Tuning a minibinder against the thioesterase YigI

The surface this binder covers is a stretch of beta strands on YigI, a medium/long-chain acyl-CoA thioesterase from Burkholderiaceae. It offers a hydrophobic patch, a border of polar side chains and a positively charged loop. None of the binders here has been made or tested, and all structures and outcomes are predictions.

Target sequence: MQTHVTAVAHVEQDDDDQIPEGFQLMPMFGPFHELVGAIWYRKSERGHVVGMRMREKHRNLGQMMHGGMVCMLADTAITWASKYSRQPPVKVLTTNLTVNFLGGAQPGDWVEAHVDVLRSGKRVVFSDCLIWANGLRIAQASAQFQVIGQMDG

Starting binder: GLTPEEEAKAQMAKIVRDYVLDIDDIAKEGDPDLLARIVRMMYRAVRDGAAALDDQSFVEEFRRGAEDLARKHRGNGEMSRLLEELIRELF

Backbone model:
Amino acid sequence: MQTHVTAVAHVEQDDDDQIPEGFQLMPMFGPFHELVGAIWYRKSERGHVVGMRMREKHRNLGQMMHGGMVCMLADTAITWASKYSRQPPVKVLTTNLTVNFLGGAQPGDWVEAHVDVLRSGKRVVFSDCLIWANGLRIAQASAQFQVIGQMDG
Amino acid sequence: GLTPEEEAKAQMAKIVRDYVLDIDDIAKEGDPDLLARIVRMMYRAVRDGAAALDDQSFVEEFRRGAEDLARKHRGNGEMSRLLEELIRELF
């Protein structure tokens, strides 16, 4: 992985918590991803795992992770896993995202989405994920994507 | 060109066609639990999109596509019966 995106991941704040072992910085470009900060990924036996450190800027009016930020993590995680669900990777367009909110996360928590690609079809990819923080499941999400092409390489 | 409403309806029509084609592929693979799970996910997406566009013809097209596939797959009796049961459940 090229390291040119590492500086973007640390621009917003000093990272005083360790990133769990095995995670790599997700290479992301664009103003929305720059706004939300570093997103990390790893592969597990069961599929893709995508994580982030919950920061103060991600909270709602109370102490908890904003529901919109949970949705952003879910979308990013499921999209990433769906693109790389086969070789060569595919270009996808999100057509549905559904999120059930089950709990919350607080600033300082490490938040993970564990993605299950249910089916990587010729035309549609179906994926699901569970999002958890501190050993507790805080959300479940499912998404569907139209396949709109192949990615280079 | 197309108005935004026409573009939205065109996209919904494409989603329905792609769903029906993918049901055909899943039915050939012979995994009934996967087929049932996927068809239910497809139905909910079509229902919600049809409601958002105030156009129930998308639901009717999905139903007709699923019915055609149930008939097509009668040589695979398990999958054909499952499709017929799902149609009865959802529609």

The binder has 91 residues, and every target residue named here has a higher number than that. Binder helix 1 runs past target T95, Q146 and V124 to R119 and R123, while helix 2 covers L118 and F126. Each candidate makes one or more swaps in the reference, the best design so far, and is compared with it.

1. I15→S and D25→F in helix 1, with I38→F in helix 2, underperform badly in silico. In the reference, I15 rests on target T95, D25 pairs with R123 and I38 lies against F126. The candidate cannot be placed reliably, so no single swap can be blamed.

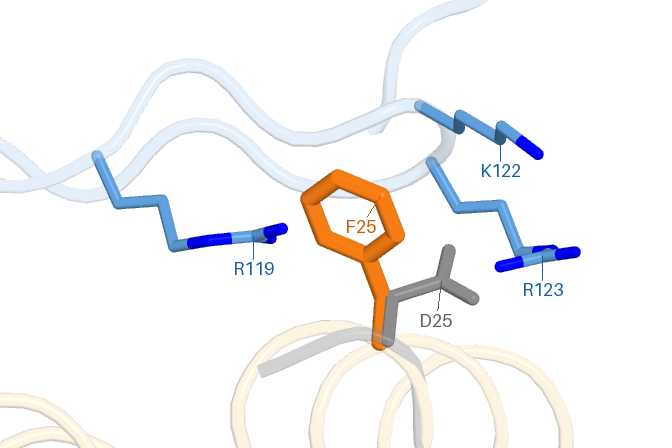
D25→F laid onto the earlier design's pose near target R119, K122 and R123, with the old side chain gray, the new one orange and the target blue. Here and below, any dashes link polar atoms that lie close in one sampled model; the discussion ignores those that don't recur across predictions.

2. With Y19→R in helix 1, predicted binding is weaker. Arginine keeps the tyrosine's contacts with target V124 and Q144 and adds a hydrogen bond to T95. However, binder D18 loses its bond to Q146, and D22 loses its packing against R123 and its bond to the V124 backbone, which may outweigh the gain.

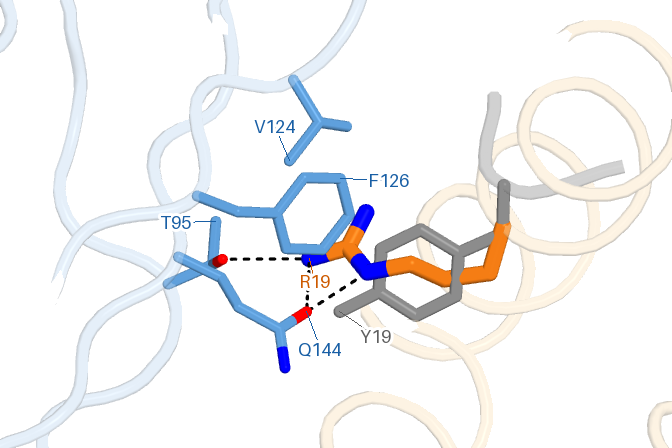
Y19→R beside target T95, V124, F126 and Q144.

3. E29→Y in helix 1, plus R37→Y and A45→M in helix 2, comes out far behind in the prediction. No dependable placement emerges. Neutral tyrosines cannot keep the salt bridges from E29 to target R119 and from R37 to D128, and methionine adds bulk where A45 grazes N96 and Q144. Any of these could contribute.

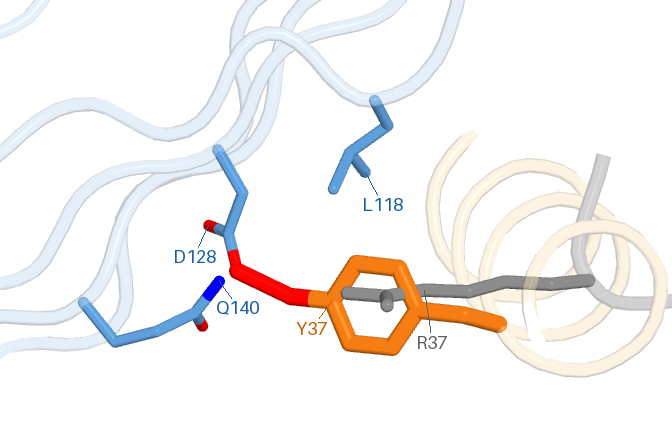
R37→Y beside target L118, D128 and Q140.

4. I15→L in helix 1 leaves predicted binding about level. The side chain trades target T95 for Q146, and binder Q11 loses its hydrogen bond to Q146. Either aliphatic shape seems acceptable, and the reference keeps isoleucine.

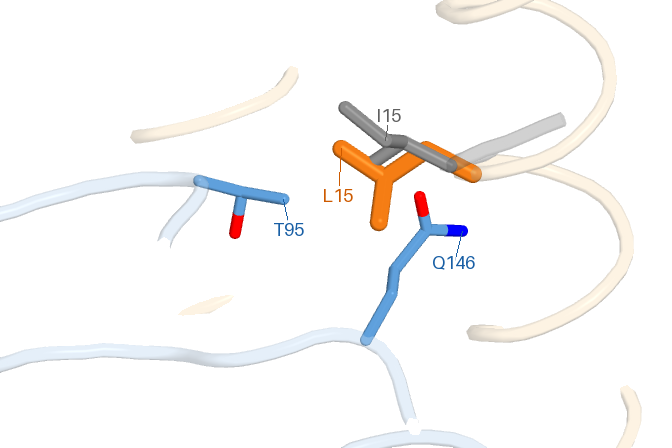
I15→L with target T95 and Q146.

5. D22→E in helix 1 outperforms the reference in silico. Aspartate lies against target R123, pairs with its charge and bonds to the V124 backbone. Glutamate instead forms a salt bridge with R119, touches G121 and bonds to the R123 backbone. Its extra carbon probably gives the acid a better reach into this basic loop. E22 is carried forward.

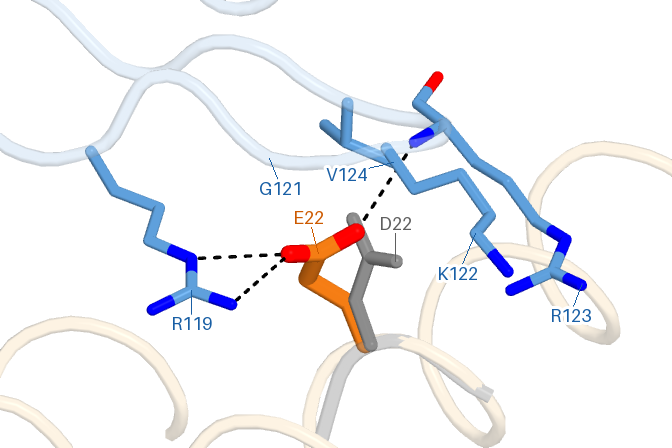
D22→E with target R119 and G121 through V124.

6. D18→N, E22→D and E29→Y, all in helix 1, are strongly disfavored by the calculation. The model finds no convincing arrangement. The swaps remove D18's charge beside target R123, shorten the acid reaching R119 and eliminate E29's salt bridge to that same arginine. A poorer charge match is a plausible cause.

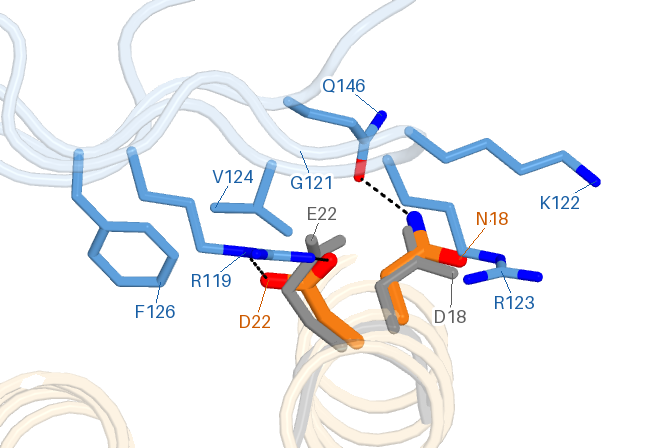
E22→D and D18→N near target R119, R123 and Q146.

7. R17→A in helix 1, with R37→K and M42→S in helix 2, comes out ahead in the prediction. Position 17 has no lasting target contact either way. Lysine preserves arginine's contact with L118 and salt bridge to D128, while serine only brushes F126, where methionine rested.

Elsewhere, binder Y19 settles against Q144 and E22 gains bonds to the K122 and V124 backbone, although M41's backbone loses its bond to Q144. Helix 1 may be seating better, but the credit cannot be assigned to one swap. All three join the reference.

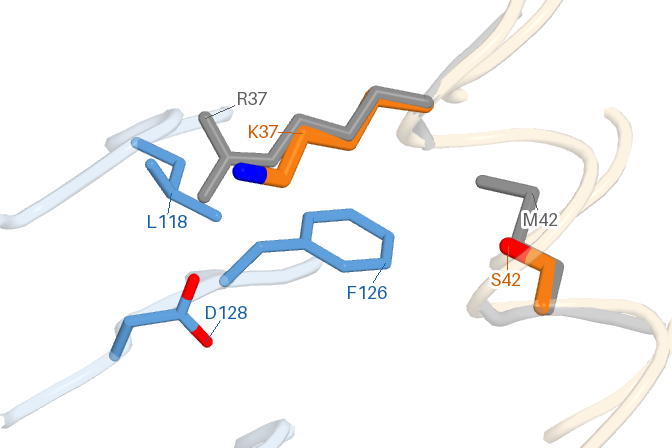
R37→K and M42→S with target L118, F126 and D128.

8. After I38→Y in helix 2, the binder is much less likely to bind, by the model. Tyrosine keeps the contact with target F126 and adds V124, but its neighbors rearrange. Binder Y19 leaves F126 and bonds to T95 and N96, L34 picks up F126, M41 loses L118, and E22 loses the K122 backbone. The ring may be too large for this spot.

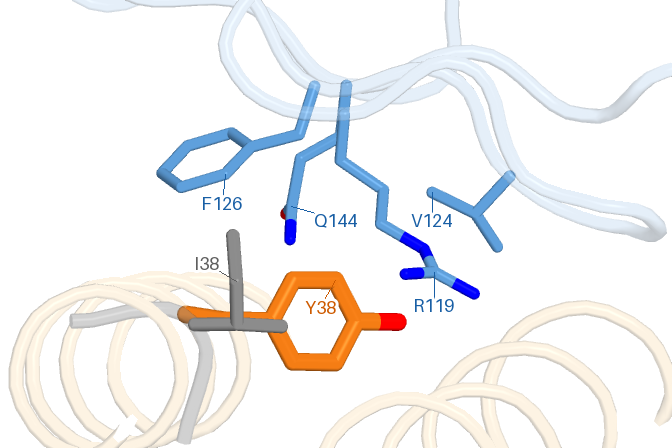
I38→Y among target R119, V124, F126 and Q144.

9. I15→Y and L21→D in helix 1, with M41→Y in helix 2, make predicted binding far weaker. Locally, each looks reasonable: Y15 adds target Q146 to T95, D21 replaces packing against R123 with a salt bridge, and Y41 keeps L118 and F126 while reaching S142 and D128. Yet hydrogen bonds vanish from binder Q11 to Q146, Y19 to Q144 and E22 to the R123 backbone. The new contacts may come at the expense of better ones.

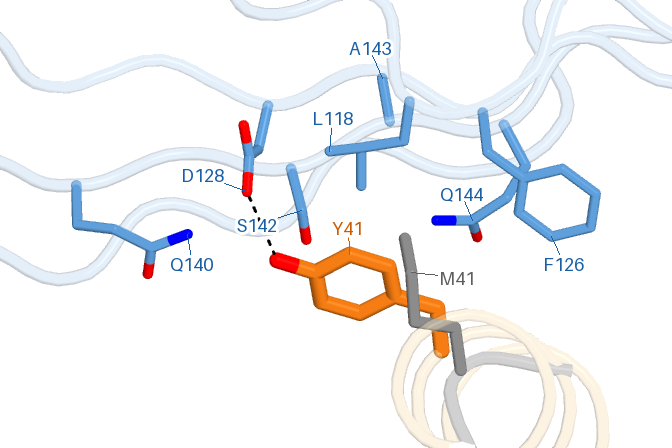
M41→Y near target L118, F126, D128 and S142.

10. E61→A in helix 3 makes little difference in silico. Neither side chain has steady contact with the target, and the reference stands.

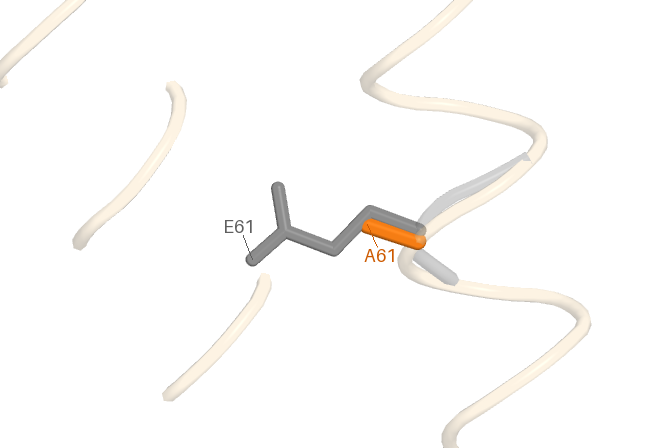
E61→A, with no target residue close enough to draw.

11. A66→L, D68→A and L69→A, also in helix 3, roughly tie with the reference in the prediction. These positions lie off the interface before and after, and the swaps are not kept.

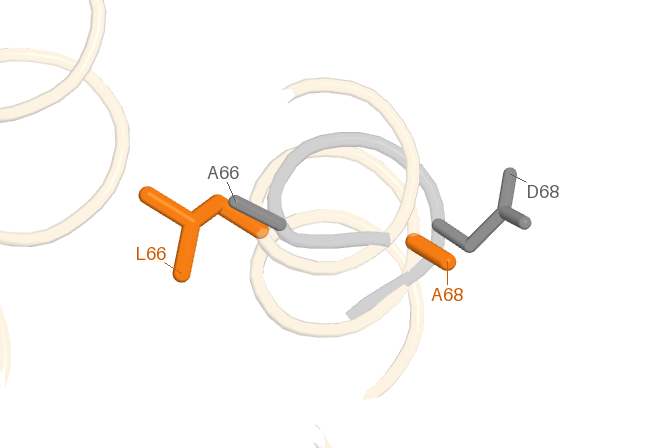
A66→L and D68→A, with no target residue in drawing range.

12. With D18→Y and E22→W in helix 1 and A45→N in helix 2, the candidate underperforms by a wide margin in silico. Its position on the target is uncertain. Aromatic rings replace the acids beside target R123 and R119, and tryptophan cannot reproduce E22's bonds to the loop backbone. That is a likely cost, though asparagine near N96 and Q144 could also matter.

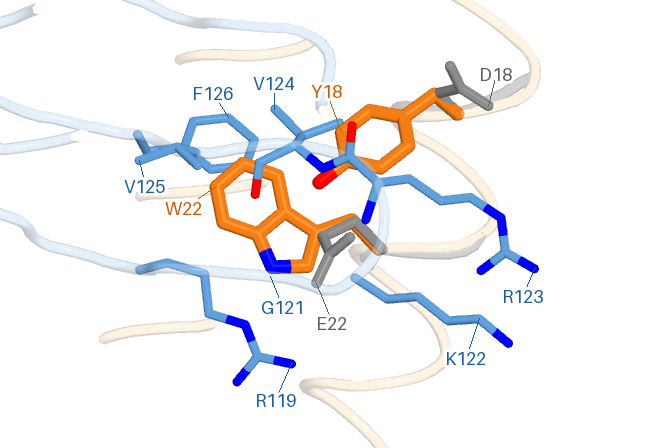
E22→W and D18→Y laid onto the earlier design's pose, near target R119 and G121 through F126.

13. E7→R and Q11→R in helix 1, with P32→A in helix 2, are neither favored nor disfavored by the calculation. Positions 7 and 32 make no persistent target contact. R11 gives up glutamine's hydrogen bond to target Q146 and merely skims L93, T94 and T95, which suggests that bond is dispensable. The reference is unchanged.

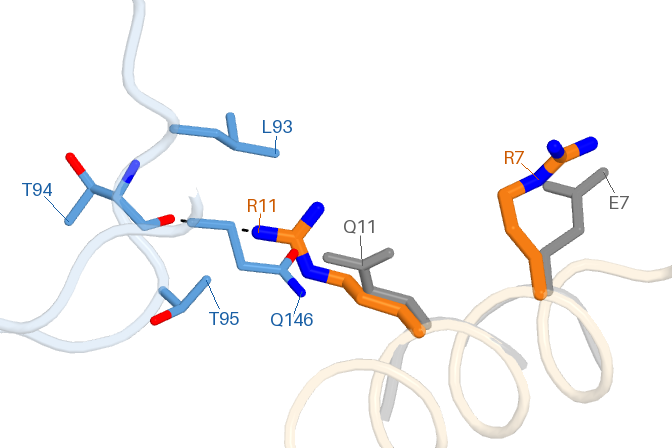
Q11→R and E7→R with target L93, T94, T95 and Q146.

14. For E29→D in helix 1, predicted binding is about the same. The shorter acid still forms the salt bridge with target R119, so length seems unimportant here. E29 stays.

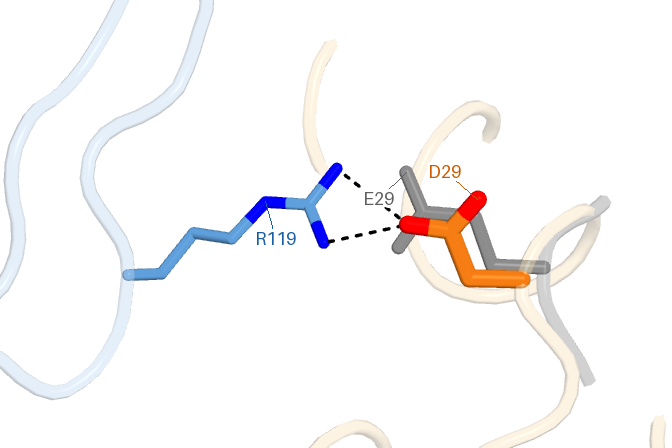
E29→D beside target R119.

15. L21→W and E22→D in helix 1, with M41→Y in helix 2, come out behind in the prediction. W21 lies against target R123 as leucine does. Y41 keeps L118 but exchanges F126 for S142 and a bond to D128. D22 stays at the loop but loses the R119 salt bridge and the K122 backbone bond. The shorter acid is a reasonable suspect given candidate 5, though it is not isolated here.

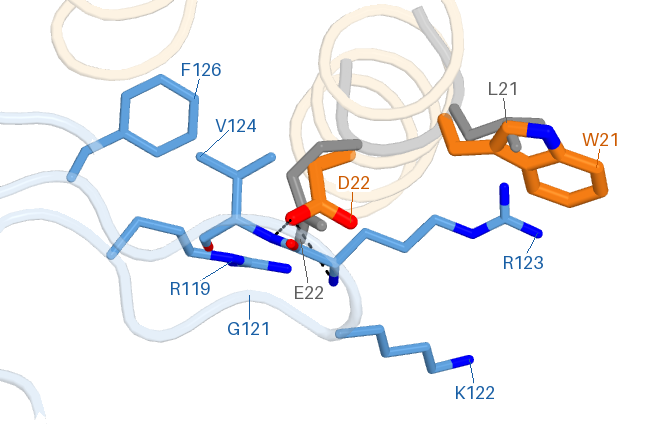
E22→D and L21→W near target R119, K122, R123 and V124.

16. R47→A in helix 2, A66→L in helix 3 and E84→R in helix 4 perform on a par with the reference in silico. None of the old or new side chains steadily engages the target, and the swaps are dropped.

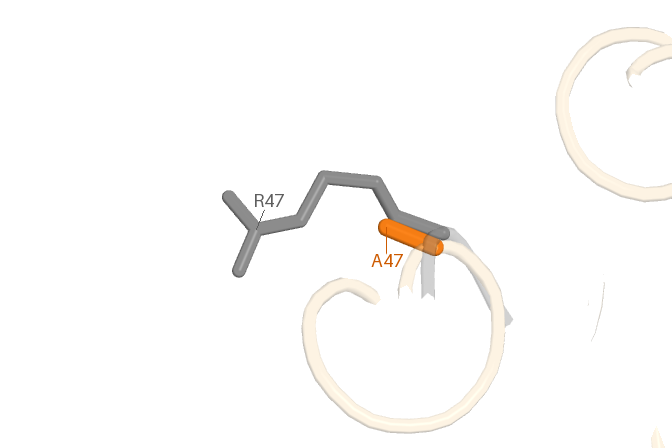
R47→A, with no target residue near enough to show.

The best design is candidate 7, which carries R17→A, D22→E, R37→K and M42→S. Its predicted binding is far stronger than that of the starting binder, and its interface is modelled with confidence.

Final binder: GLTPEEEAKAQMAKIVADYVLEIDDIAKEGDPDLLAKIVRMSYRAVRDGAAALDDQSFVEEFRRGAEDLARKHRGNGEMSRLLEELIRELF

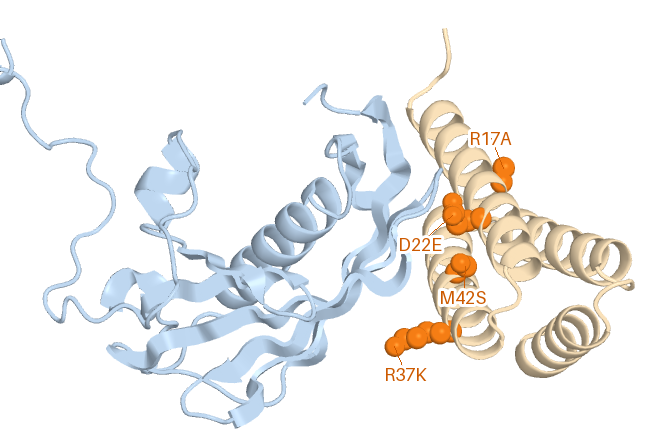
The final complex, with the target pale blue, the binder pale orange and the side chains that differ from the start as orange spheres.

The predictions favor acids facing the target's basic loop and the arginine just before it. The clearest preference is glutamate at binder position 22, long enough to pair with R119 while bonding to the backbone from K122 to V124. D18 and L21 flank R123, and I26 rests against R119. Position 29 accepts either acid. Opposite target D128, either lysine or arginine at 37 supplies a salt bridge.

Over the strands, the favored design places L34, I38 and M41 on the hydrophobic patch of L118 and F126. Y19 covers V124 and F126 while bonding to Q144, and position 15 takes isoleucine or leucine.

The calculation disfavors arginine at 19 and tyrosine at 38, along with the combinations that put tyrosine at 41 or replace interface acids with aromatics. The swaps tried in helices 3 and 4 change little. Extra contacts alone are a poor guide on this surface, since several candidates gain them, disturb their neighbors and end up with weaker predicted binding.